The target was an HSP20 family protein from Bacillaceae, one of the small heat shock proteins. Its site comprised several β-strands and nearby loops, where hydrophobic side chains lay among charged ones.

Target sequence: MYYDSDHQFGSQRTSTVKHRNHQQKAVRTPRIDFVETENQYYIRLSIPGVKKENLEININQEGNLEIKGKVITILPENTKNIIFQEIYQGPFHRLIKIPNSIDKQSVQFSYNSGILEVSINKG

Starting antibody Fv: VH: QVQLVQSGAEVKKPGASVKVSCKGSGYTFTYYYMHWVRQAPGQRLEWIGEIRPADGETKYNQKFKGRVTLTVDISASTAYMELSSLRSEDTAVYYCARAIEDATGGLTPDIWGQGTLVTVSS VL: DVVMTQSPLSLPVTPGEPASISCRSSQSLVTKNGNNLLNWYLQKPGQSPQLLIYGASNRDSGVPDRFSGSGSGTDFTLKISRVEAEDVGVYYCMQLFQTPPTFGQGTKVEIK

Every structure described here was a computed model of the complex, and every binding outcome a prediction rather than a measurement. Binder residues are marked HC (heavy chain) or LC (light chain) and numbered sequentially along each chain; unmarked residue numbers belong to the target.

The first mutant, HC R52K + HC P53V + LC F97L, changed two CDR-H2 residues and one in CDR-L3, none in steady contact with the target. The combination was predicted to help binding and was kept. The binder shifted, but of the new residues only HC Lys52 reached the target, grazing Thr29, so the contacts did not explain the gain.

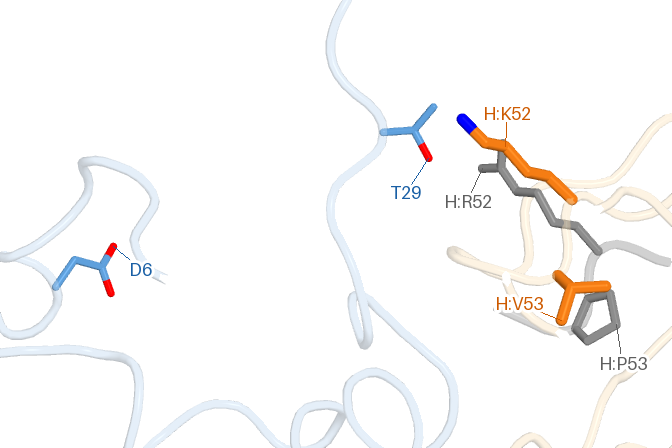
HC R52K + HC P53V are shown with target Asp6 and Thr29, with old side chains gray, new ones orange and target residues blue. Each close-up shows one of several predicted models, with close polar atoms joined by dashes; only those that persist from model to model count as bonds in the text.

HC I100W replaced a CDR-H3 isoleucine that rested against Asn64, Leu95 and Lys97. All told, this mutant was computed to bind far more weakly than the best design so far. It could not be placed reliably on the target, perhaps because the indole was too bulky for that space.

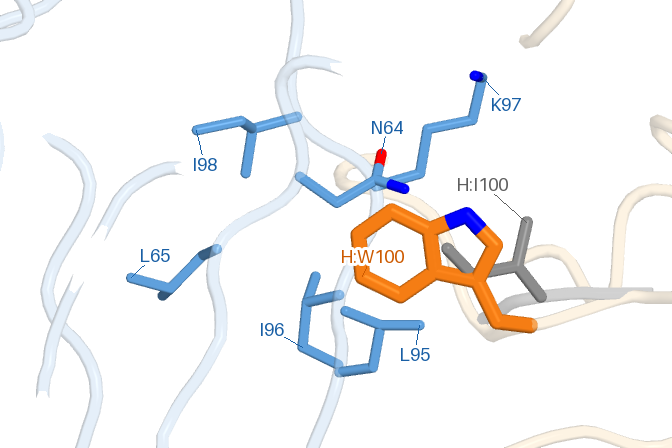
HC I100W is laid onto the earlier design's pose beside target Asn64, Leu95 and Lys97.

Next came HC Y31S + HC D110E + LC R59L. HC Tyr31 in CDR-H1 lay against His93, HC Asp110 in CDR-H3 sat near the like-charged Glu62, and LC Arg59 in CDR-L2 hydrogen-bonded through its backbone to Asn100. The binder bearing these changes was predicted to stick far better, and it became the best design so far. HC Ser31 hydrogen-bonded to Glu66, and HC Glu110, though still near Glu62, formed a salt bridge with Lys97. LC Leu59 made no steady contact. Glutamate's extra reach and serine's small polar side chain may both have helped, but their effects could not be separated.

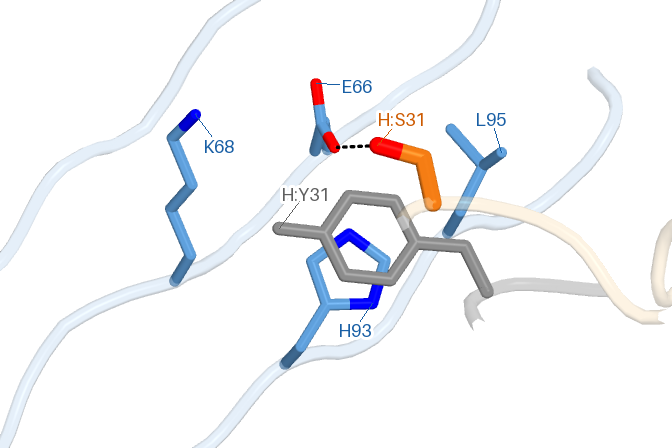
HC Y31S is shown with target Glu66, His93 and Leu95.

HC S31Y + LC Y54L + LC D60L altered the serine bonded to Glu66 and two partners of Lys97: a framework tyrosine that lay against it and a CDR-L2 aspartate that paired with its charge. In the model, these changes hurt binding greatly. HC Tyr31 returned to His93, and both leucines touched Lys97, with LC Leu54 also reaching Pro99. Trading a hydrogen bond and a salt bridge for nonpolar contact probably suited this charged surface poorly.

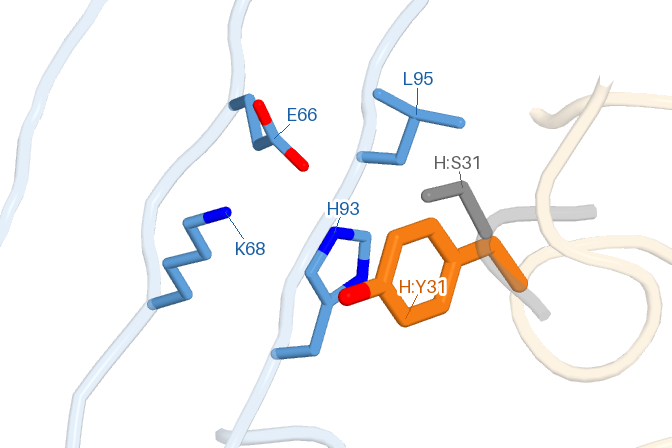
HC S31Y is shown with target Glu66, His93 and Leu95.

HC K52S shortened a CDR-H2 lysine that by now hydrogen-bonded to Thr29 and the backbone of Val27. Overall, predicted binding was far weaker. Serine made no steady contact, and the bond from HC Ser31 to Glu66 disappeared as the binder shifted. Lysine's length had apparently helped to hold the pose.

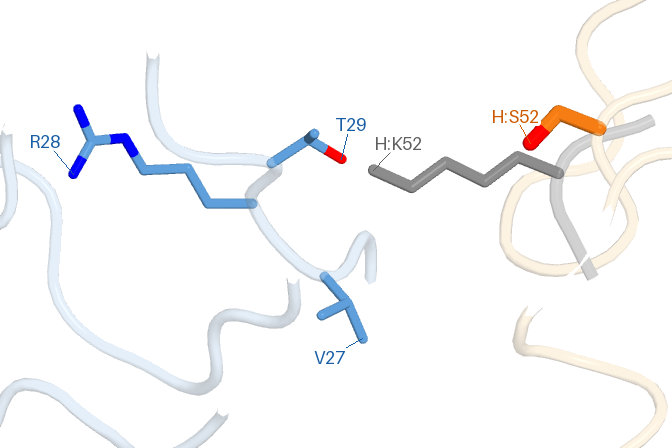
HC K52S is shown with target Val27, Arg28 and Thr29.

HC I100D put an acid in place of the isoleucine lying on Asn64, Leu95 and Lys97. This binder was expected to stick far worse than the best design so far. No dependable pose emerged. Burying a charge against Leu95 would be costly, which, with the tryptophan result, suggested a preference for a hydrophobic residue of moderate size.

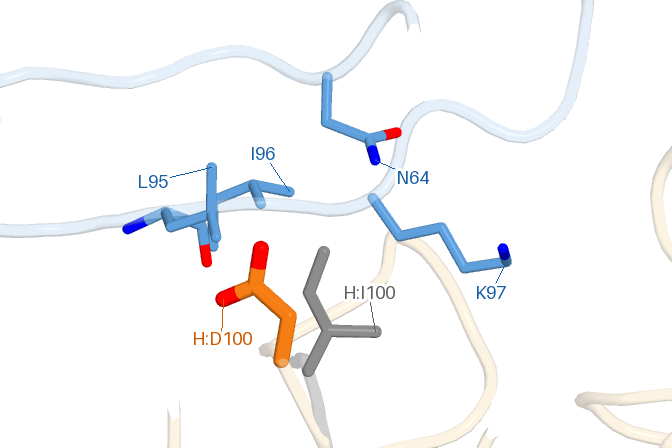
HC I100D is laid onto the earlier design's pose beside target Asn64, Leu95 and Lys97.

HC A103F enlarged a CDR-H3 alanine that touched Phe34 and Pro99. The change was predicted to help binding and was carried forward. HC Phe103 kept both contacts, added Ile98 and made a main-chain hydrogen bond with Lys97. Its ring probably covered this hydrophobic patch more fully than a methyl group could, outweighing contacts lost elsewhere.

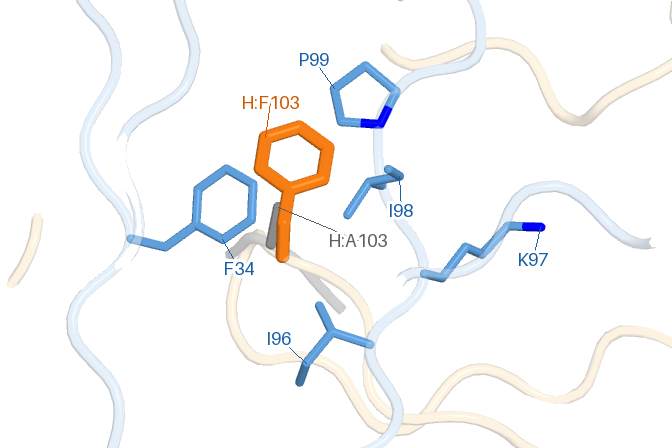
HC A103F is shown with target Phe34, Lys97, Ile98 and Pro99.

HC G106L added a side chain to a CDR-H3 glycine that had no lasting target contact. All told, the mutant bound far more weakly in the model. Leucine found no partner either, so direct contacts did not explain the loss. The loop may have needed glycine's compactness or backbone freedom.

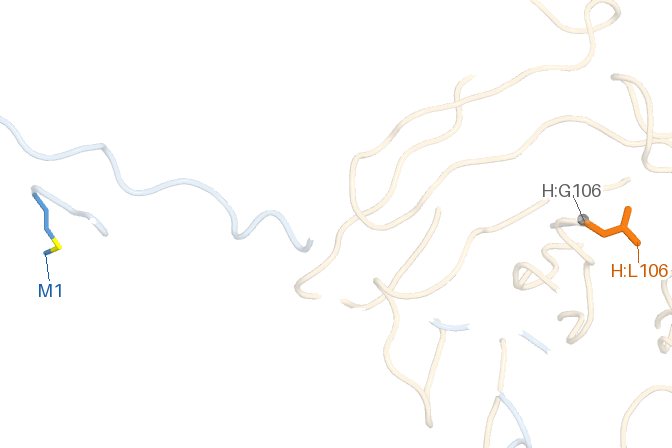
HC G106L is shown with target Met1.

HC D102Y + HC G105M + HC L107V also lay in CDR-H3. The aspartate rested on Lys97, the glycine brushed Met1 and His7, and the leucine brushed Tyr2 and Asp6. The resulting binder was predicted to hold far less well than the best design so far. HC Tyr102 still touched Lys97, but the other two positions lost contact, and LC Tyr54 and LC Asp60 both let go of Lys97. A reshaped loop may have displaced the light chain.

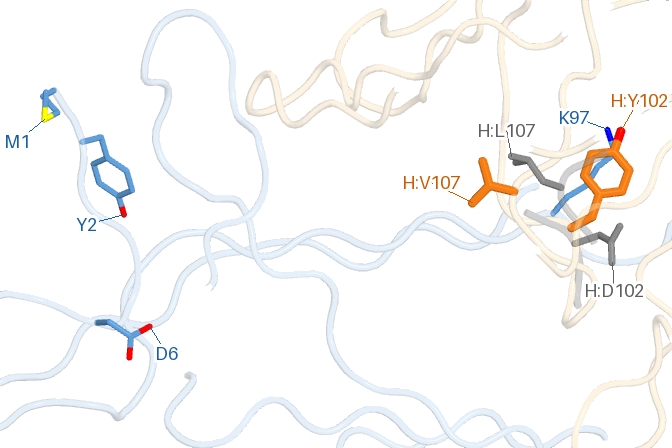
HC D102Y + HC L107V are shown with target Tyr2, Asp6 and Lys97.

HC I100F + HC F103W + LC P101M changed the isoleucine over Leu95, the phenylalanine on the Phe34 patch and a CDR-L3 proline against Tyr2. Together they were computed to hurt binding badly. Both larger rings kept the earlier contacts and added others, but LC Met101 left Tyr2, and HC Glu110 lost its salt bridge to Lys97. The added bulk possibly pushed neighbouring residues out of position.

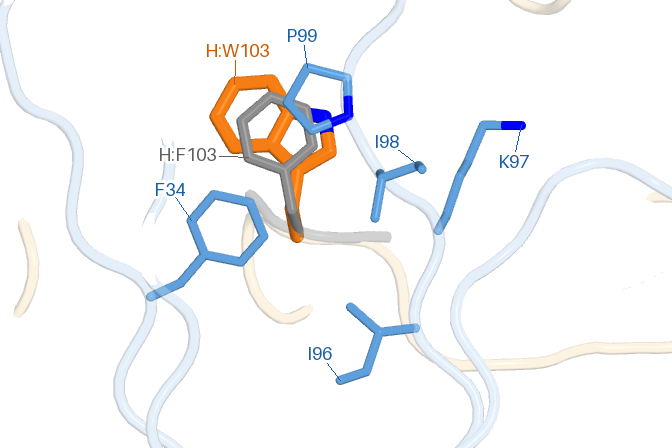
HC F103W is shown with target Phe34, Lys97, Ile98 and Pro99.

HC H35V replaced a CDR-H1 histidine that only grazed Tyr2. On balance, predicted binding was about the same, and the change was not kept. Valine made no steady contact, suggesting that the original touch had contributed little.

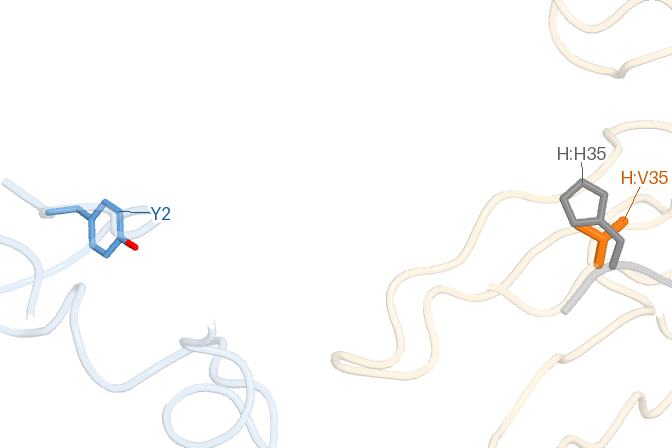
HC H35V is shown with target Tyr2.

In HC S31G + HC K59R + LC K32M, the serine by now only skimmed Glu66, His93 and Leu95. HC Lys59 in CDR-H2 brushed Tyr2, and LC Lys32 in CDR-L1 had no steady partner. This binder was expected to stick far worse than the best design so far. The backbone of HC Gly31 hydrogen-bonded to His93, while the other new residues made no lasting contact. Glycine may have loosened CDR-H1, but the contacts gave no clear cause.

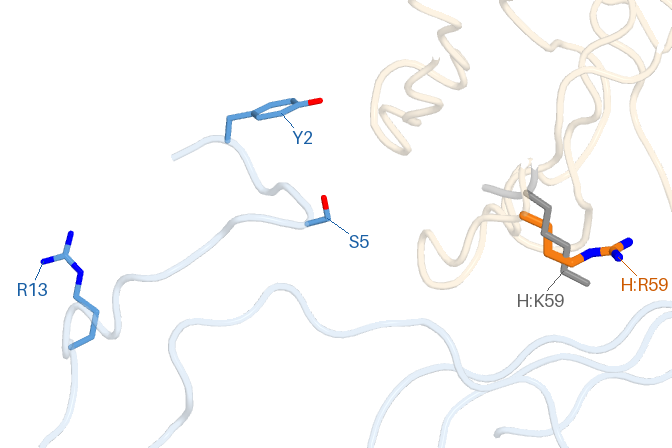
HC K59R is shown with target Tyr2, Ser5 and Arg13.

HC S31L + HC F103L + LC K32L changed the same serine and light-chain lysine, along with the ring on Phe34, Ile98 and Pro99. The set was predicted to hurt binding severely. HC Leu31 settled against His93 and Leu95, HC Leu103 exchanged Ile98 for Tyr41, and LC Leu32 stayed clear of the target. Either the loss of the ring or the extra bulk in CDR-H1 could have been responsible.

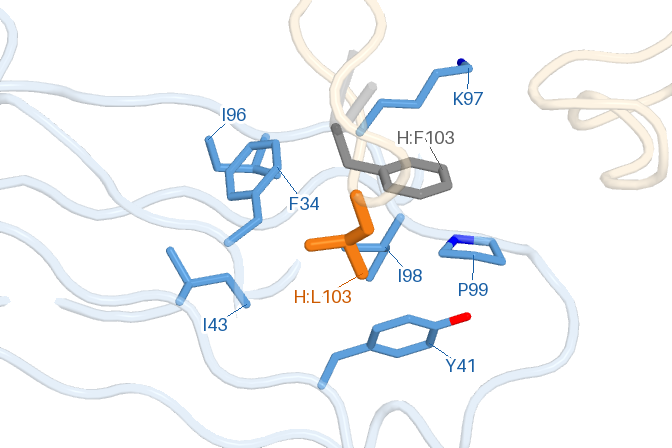
HC F103L is shown with target Phe34, Tyr41, Ile98 and Pro99.

HC S31M + HC E50L + HC K59M replaced the lightly engaged serine and CDR-H2 lysine, plus a CDR-H2 glutamate that lay against Tyr2 and hydrogen-bonded to it. All told, modelled binding was weaker. HC Met31 touched Glu66, His93 and Leu95, while HC Leu50 and HC Met59 met Phe9, the latter also reaching Arg13. The new packing may not have repaid the lost bond to Tyr2.

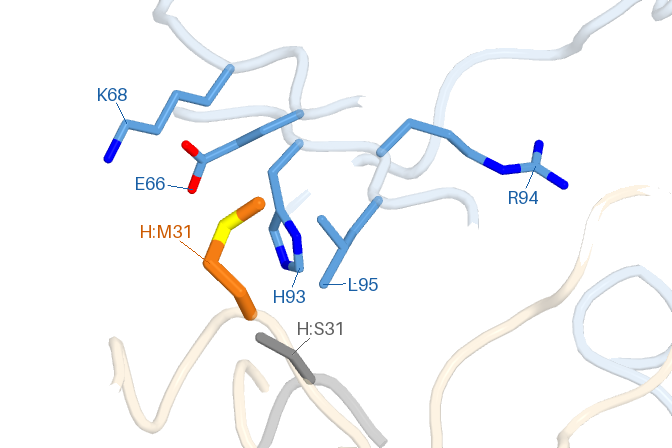
HC S31M is shown with target Glu66, His93 and Leu95.

HC I100M + HC L107I + LC Y54F changed the isoleucine over Leu95, the leucine brushing Tyr2 and Asp6, and the tyrosine that touched Lys97 and hydrogen-bonded to the Ile98 backbone. The binder bearing them was predicted to stick worse than the best design so far. HC Met100 added Ile96, HC Ile107 lost contact, and LC Phe54 kept only Lys97. The missing hydroxyl and methionine's flexibility were both plausible costs.

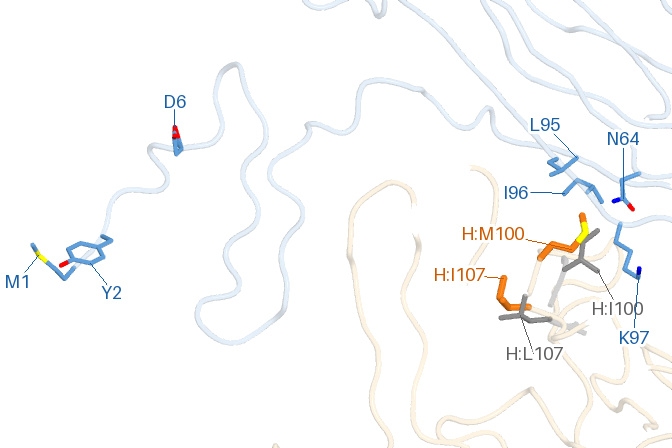
HC I100M + HC L107I are shown with target Tyr2, Asp6, Leu95, Ile96 and Lys97.

The best design overall carried HC Y31S + HC R52K + HC P53V + HC A103F + HC D110E + LC R59L + LC F97L. Its interface was modelled with confidence, and it was predicted to bind far better than the starting antibody.

Final sequence: VH: QVQLVQSGAEVKKPGASVKVSCKGSGYTFTSYYMHWVRQAPGQRLEWIGEIKVADGETKYNQKFKGRVTLTVDISASTAYMELSSLRSEDTAVYYCARAIEDFTGGLTPEIWGQGTLVTVSS VL: DVVMTQSPLSLPVTPGEPASISCRSSQSLVTKNGNNLLNWYLQKPGQSPQLLIYGASNLDSGVPDRFSGSGSGTDFTLKISRVEAEDVGVYYCMQLLQTPPTFGQGTKVEIK

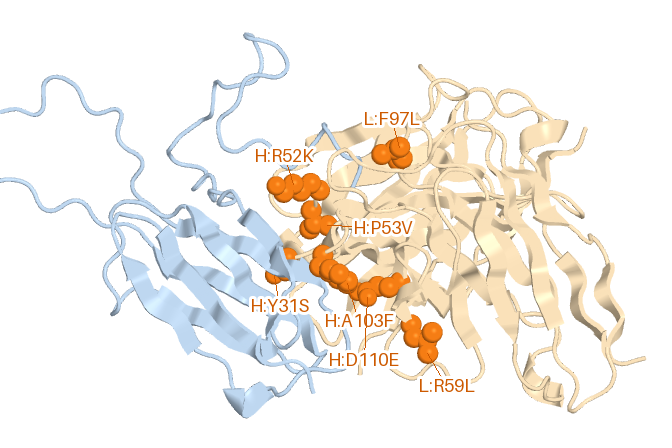
The whole final complex is shown with the target pale blue, the binder pale orange and the side chains that differ from the start as orange spheres.

The predictions favored a binder that laid CDR-H3 along the target from Arg94 to Pro99, with a moderately sized hydrophobic residue, HC Ile100, over Leu95 and an aromatic one, HC Phe103, on Phe34, Ile98 and Pro99. Single changes supported both choices, as well as HC Gly106 and the long HC Lys52, although that lysine was not among the final model's main contacts. Complementary charges surrounded this core: HC Arg98 met Glu62, HC Glu101 met Arg94, and HC Glu110 and LC Asp60 shared Lys97. Less certainly, since they were changed only in combinations, the predictions favored a small polar HC Ser31 and the hydrogen-bonding HC Glu50 and LC Tyr54. They disfavored great bulk or an acid at HC position 100, a large side chain in place of HC Gly106, and combinations that gave up polar bonds for extra hydrophobic contact.